The chemical problem at this site on a putative bacterial N-acetyltransferase was a mixed surface: aromatic and aliphatic side chains from helices and strands lay among charged groups of both signs. A nanobody (VHH) had to cover the nonpolar parts while accommodating the charges beside them. All structures and binding outcomes here were predicted by computer, and none was measured.

Target sequence: MTARFQDRRGRTVEVRPYRPEDRESLLQMYRTFDPAHRAQGIPPLHPLRLVEWVDLLTREGLNVVAIHAGRVVGHAVLMPERDGAYELAIFVHQDYQGAGIGARLIEAVLQVGRERGVRRVWLTVEPWNTRAIAAYRRAGFRRTAADPWEEVWELTLDAPTDQSCGS

Starting nanobody: EVKLVESGGGLVQPGGSLRLSCAASGSISDLDFVGWYRQTPGKQRDLVADIIGEDKIIYGDSVKGRFTISRDNTKNTVYLQMNSLKPEDTAVYYCYGRKLFSPAYWGQGTQVTVSS

Predicted complex (target, then binder):
């Protein structure tokens, strides 16, 4: 079990690595996303695109999920790029936003990344998404590029060593 | 930034064929999704065809068996071969592309009209 905590609304949430049995719950979470509150037009609205997008992420990426009451309510993924860097994305269902779950997902997926030898992580974020930016900054990301519509943030992870410490 | 420009639209009789092209200003091999949508007036855009990742292809139900999507990474171009055209295929056809976690890039659209 990776972590259990109370969110800011008092709900018991578990954050752990994705398992294949989570697939249907993960799809259901995305099917119920509010399109009016999506960042950057993601996840895809078309049902076939959504299924293929989720299956690509869970097949190719390093994935963690947030679970409440037996259901997936959040997802973070590191996707490999051809240059050896990984792209981070994080999604929290609107009914669970603003409760600290996103920060826990970022922490957990970055830890999985360290254990798998991930060194460079990057992401894009809209400049007005102040909640996400605050969480990325707290996780140690730094902005490396920006224009009025999009910012690029990056983090370099240290390789695990024989000096393991609790975090 | 990727800019997408469609061409090859026009007027065609039922049963005819057209080939649409979509030229990209950036490398299409860097995109995780490339494809085509279409839109009739007053309706939402519908999926026509999509190339996902390296070689996964999805077609909308109404075009399966009649349309073929392909890409040529050396020409930086995505194609839509449309055969056995029907009046209900009349629409503006949009090329699009995206990376996994970035907004889609859309072309300006090209009109396809299948005369009744």

Residues were numbered sequentially along each chain, without an antibody numbering scheme. Every substitution was in the binder, and each mutant was made from, and compared with, the best design so far.

The first mutant, K56->L, replaced a CDR2 lysine that formed a salt bridge with E52 on a target helix. Predicted affinity decreased. The model could not place this mutant with confidence, so its contacts were unknown, but leucine has no charge with which to pair with glutamate.

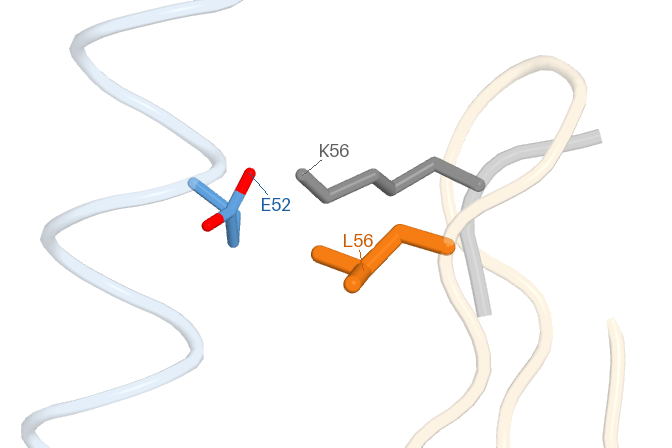
K56->L beside target E52, with the old side chain gray, the new one orange and the target's residues blue. Only one of the repeated predictions is pictured each time, with dashes for its possible hydrogen bonds; the text follows the consensus of the predictions, so the two can differ.

F101->H altered a CDR3 phenylalanine that nestled among target W53, L57, V77, M79, E87, A89 and F91. This mutant was less likely to bind, by the model, and no reliable complex emerged. The smaller, more polar histidine ring was probably a poor match for this largely hydrophobic pocket.

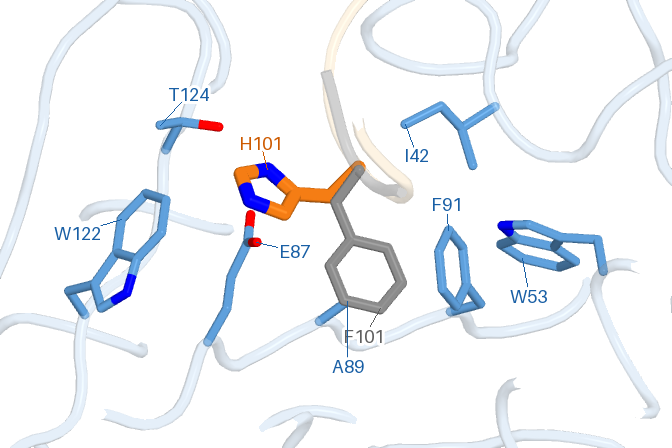
F101->H laid onto the earlier design's pose, with target residues including W53, E87 and F91.

K56->P exchanged the lysine paired with target E52 for proline. Predicted affinity fell, and the binding arrangement was uncertain. Like leucine, proline could not supply the salt bridge, and its ring may also have strained the CDR2 backbone.

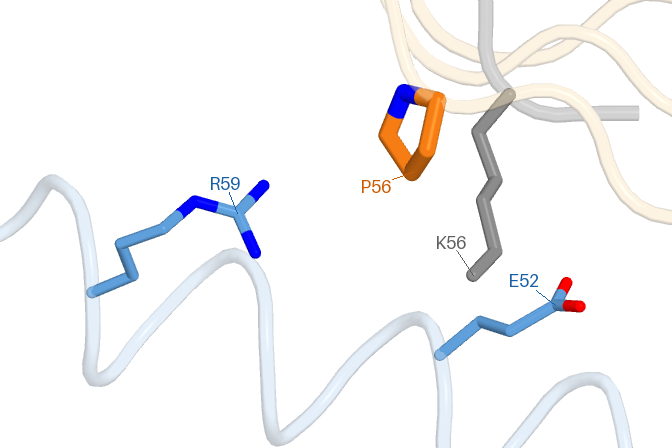
K56->P with target E52 and R59.

F33->L/F101->H changed both the CDR1 ring resting on target R49 and W53 and the CDR3 ring in the pocket. Predicted affinity decreased, again without a dependable structure. Because F101->H had done the same alone, the effect of leucine at binder position 33 remained unknown.

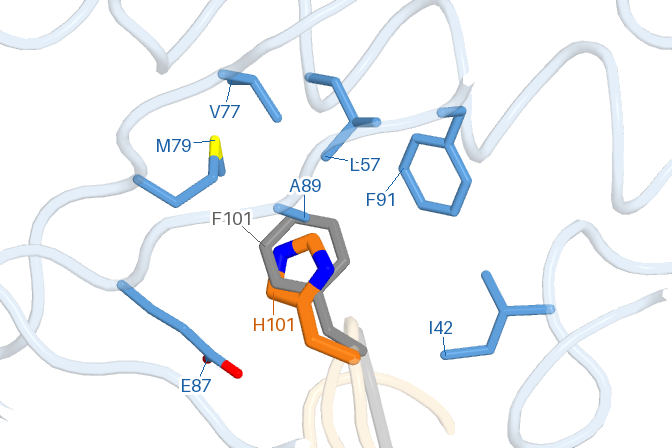
F101->H from the double mutant, laid onto the earlier design's pose, with target residues including L57, M79 and F91.

F101->R put arginine in place of the phenylalanine enclosed by target W53, F91 and their neighbors. By the model, binding became less likely, and no convincing complex formed. Although target E87 offered an opposite charge, burying arginine among nonpolar groups was presumably too costly.

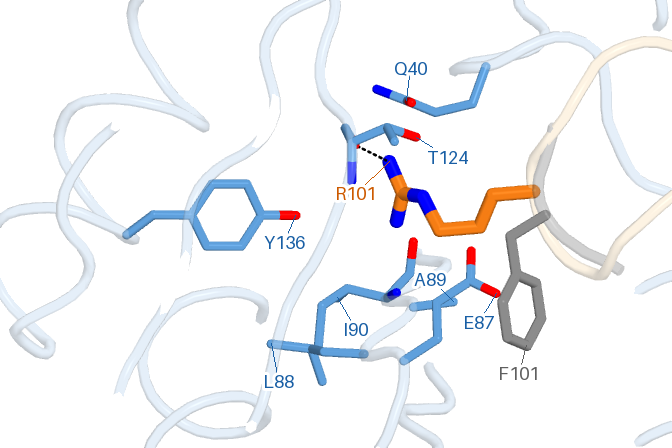
F101->R with target residues including Q40, E87 and A89.

F101->N gave the same pocket-filling position a short, neutral amide. Predicted affinity fell, and the mutant could not be positioned reliably. Together with histidine and arginine, asparagine suggested that the pocket needed nonpolar bulk.

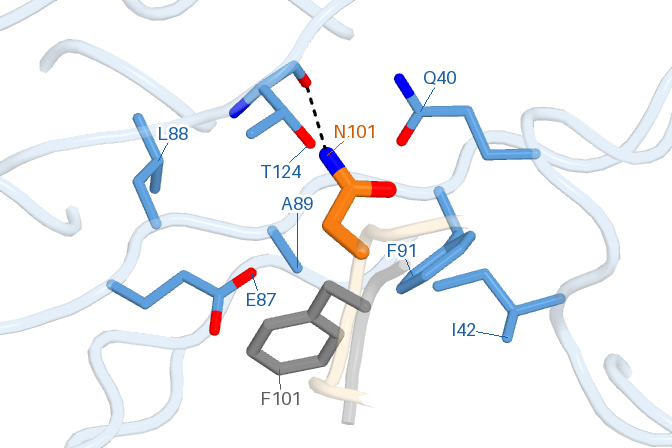
F101->N with target residues including E87, A89 and F91.

R98->Q replaced a CDR3 arginine that hydrogen-bonded to the backbone of target G41, lay against target I42 and sat close to the positive charge of target R49. Predicted affinity rose sharply, and the substitution was carried forward. Q98 formed a hydrogen bond with target R49. The likely explanation was that a repulsion between arginines had become an attraction, since glutamine's neutral amide can accept a hydrogen bond from a guanidinium group.

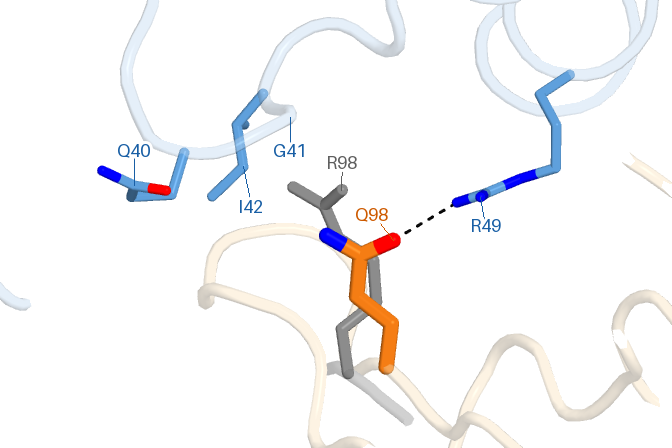
R98->Q with target Q40, G41, I42 and R49.

Y96->Q, made on that background, changed a CDR3 tyrosine that both leaned on target R49 and hydrogen-bonded to it. Predicted affinity increased, making this the best design so far. Q96 retained a hydrogen bond to R49 without the ring's packing, and binder D50 also stopped packing against that arginine. The contacts did not explain the gain, though a slimmer, flexible amide may have fitted the surrounding polar network better.

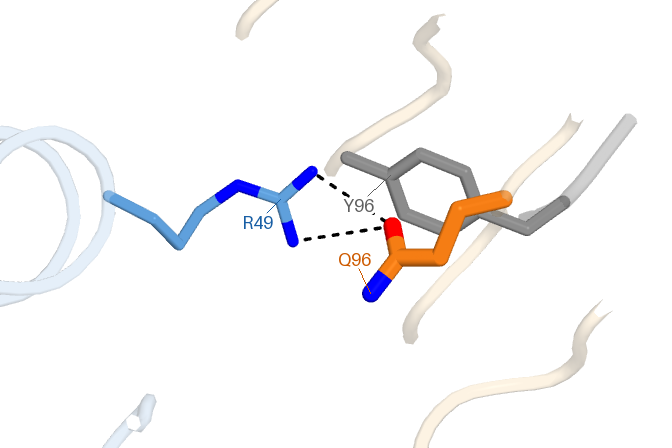
Y96->Q beside target R49.

F33->Y added a hydroxyl to the CDR1 ring lying on target R49 and W53. The mutant was less likely to bind, by the model. Y33 touched the same residues, leaving no evident cause, although the hydroxyl may have lacked room or a partner.

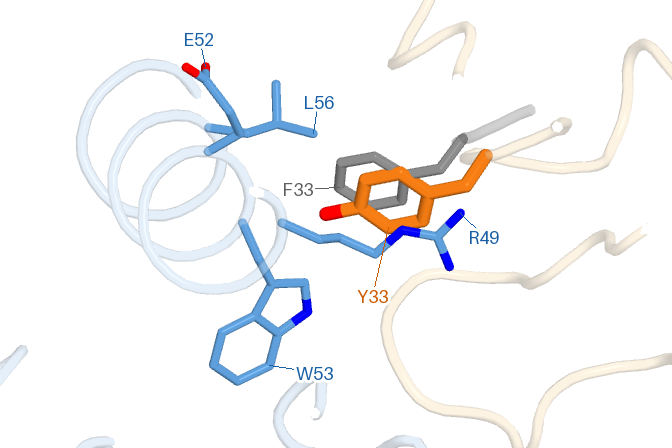
F33->Y with target R49, E52, W53 and L56.

F33->W placed a larger ring at the same position over target R49 and W53. Predicted affinity decreased. W33 kept those contacts and also reached target P44, so broader contact did not ensure a better result. Tyrosine and tryptophan both add bulk and a polar group, either of which might have fitted poorly here.

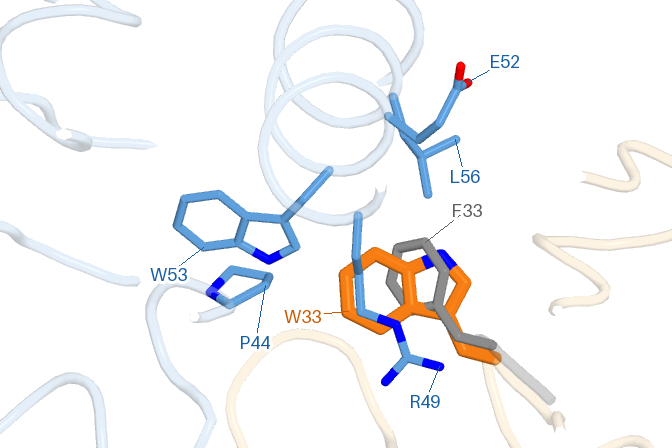
F33->W with target residues including P44, R49 and W53.

I52->K introduced a positive charge at a CDR2 isoleucine that rested against target E52. Predicted affinity fell steeply. Binder K52 packed on target E52 and L56 without forming a salt bridge and came close to target R59, while binder F33 gained contact with target E52. Repulsion from R59, uncompensated by an ion pair, was a plausible cause.

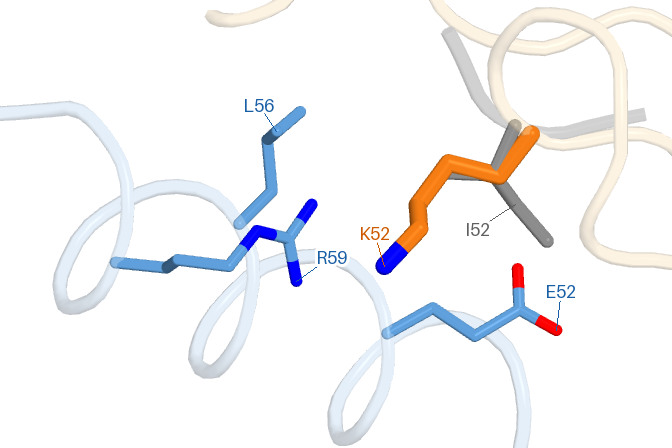
I52->K with target E52, L56 and R59.

K56->R/A104->P changed the CDR2 lysine, which by then both packed on target E52 and paired with its charge, and a CDR3 alanine that grazed target Q40. Predicted affinity rose, and both substitutions were retained. Binder R56 preserved the lysine's interactions, P104 brushed target Q40 and G41, and the adjacent binder P103 gained packing on target I42. Arginine may have engaged the glutamate better, or proline may have steadied CDR3, but neither was tested alone.

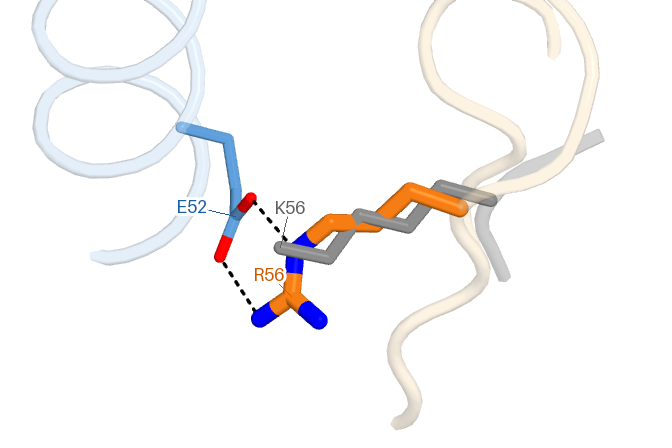
K56->R beside target E52.

D30->N neutralized a CDR1 aspartate that, in the best design so far, formed a salt bridge with R82 in a target loop. Predicted affinity was essentially unchanged, and aspartate was kept. N30 had no consistent contact with the target, suggesting that the bridge contributed little, as is common for ion pairs exposed to water.

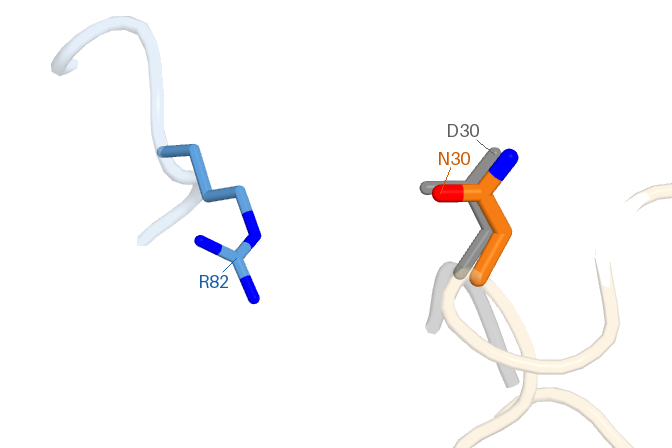
D30->N beside target R82.

S102->G removed the side chain of a CDR3 serine that only skimmed target I42. The model judged this mutant less likely to bind. G102 lightly touched target Q40 and I42, but binder P103 lost its packing on I42, as did binder framework residue Y37 on target H46. Glycine's flexibility may have loosened the loop that held F101.

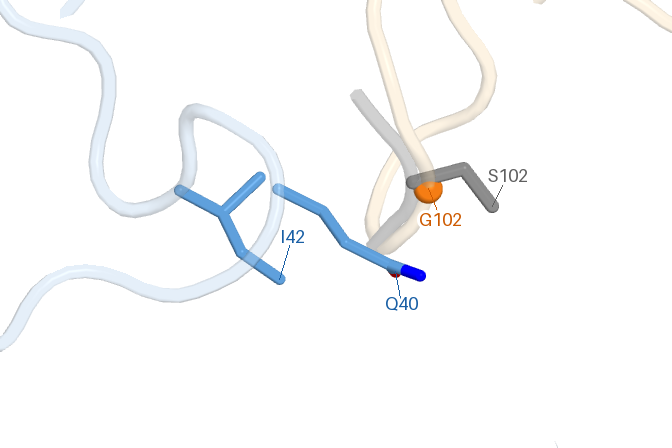
S102->G with target Q40 and I42.

D30->N/R56->G altered the binder's salt-bridge partners for target R82 and E52, respectively. Predicted affinity decreased. Neither new residue maintained contact with the target. Since D30->N alone had made little difference, R56->G was the probable cause, consistent with the earlier losses when binder position 56 became uncharged.

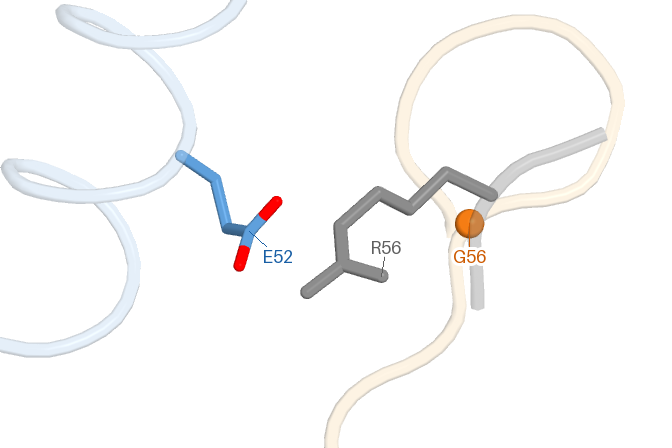
R56->G beside target E52.

I52->L/I58->P replaced two CDR2 isoleucines that both lay against target E52. Predicted affinity fell. Binder L52 packed on target L56 instead, P58 made no lasting contact, and binder framework residue L47 lost its packing on target L48. Reshaping the side chain or disturbing the backbone with proline could each have contributed, and the two effects were not separated.

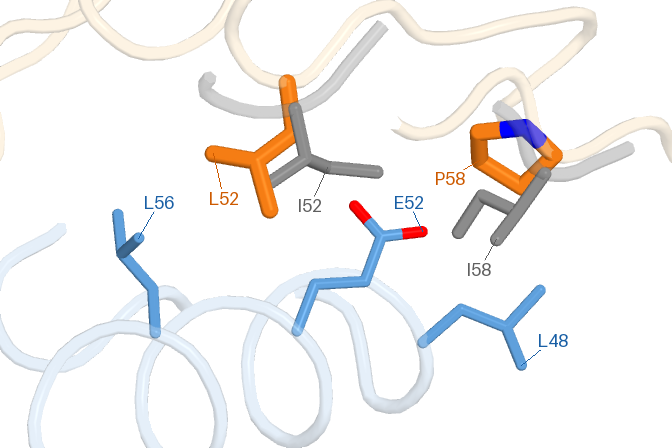
I52->L/I58->P with target L48, E52 and L56.

F101->H was then made in the best design so far, where the phenylalanine still occupied the pocket lined by target W53, L57, V77, M79, E87, A89 and F91. Predicted affinity decreased greatly. H101 hydrogen-bonded to target E87 and packed on E87 and T124, but lost the hydrophobic contacts. Elsewhere, binder L100 gained packing on target W53, and binder R56 approached the like charge of target R59. The new hydrogen bond apparently could not make up for leaving the nonpolar lining uncovered.

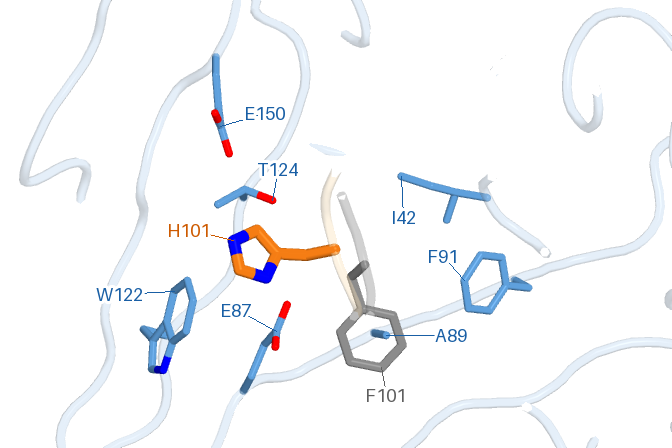
F101->H with target residues including E87, F91 and T124.

The best design overall carried K56->R/Y96->Q/R98->Q/A104->P. Its predicted affinity was much higher than that of the starting nanobody, and its interface was modelled with confidence.

Final nanobody: EVKLVESGGGLVQPGGSLRLSCAASGSISDLDFVGWYRQTPGKQRDLVADIIGEDRIIYGDSVKGRFTISRDNTKNTVYLQMNSLKPEDTAVYYCQGQKLFSPPYWGQGTQVTVSS

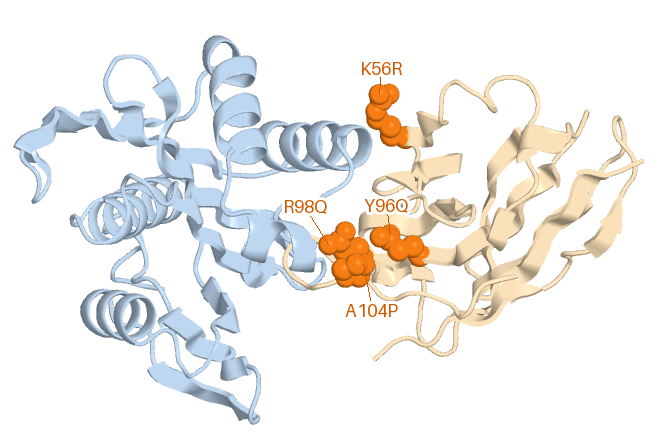
The whole final complex, with the target pale blue, the binder pale orange and the side chains that differ from the start as orange spheres.

Overall, the predictions favored a hydrophobic anchor flanked by well-matched polar groups. The pocket around target W53, L57, M79 and F91 called for phenylalanine at binder position 101, with histidine, arginine and asparagine all disfavored. Binder L100 packed alongside it and hydrogen-bonded to target W53 through its backbone. Target R49 was best served by neutral amides at binder positions 96 and 98, accompanied by the salt bridge from binder D50 and by binder F33, which was preferred to tyrosine or tryptophan. Target E52 called for a positive side chain at binder position 56, with isoleucines at 52 and 58 packed against it.

Binder framework residues Y37, D46 and L47 engaged target H46 but were never varied, while the salt bridge to target R82 appeared dispensable. The predictions argued against a positive charge at binder position 98 or 52, near target R49 or R59, against glycine at binder position 102, and against trading nonpolar packing in the pocket for a hydrogen bond.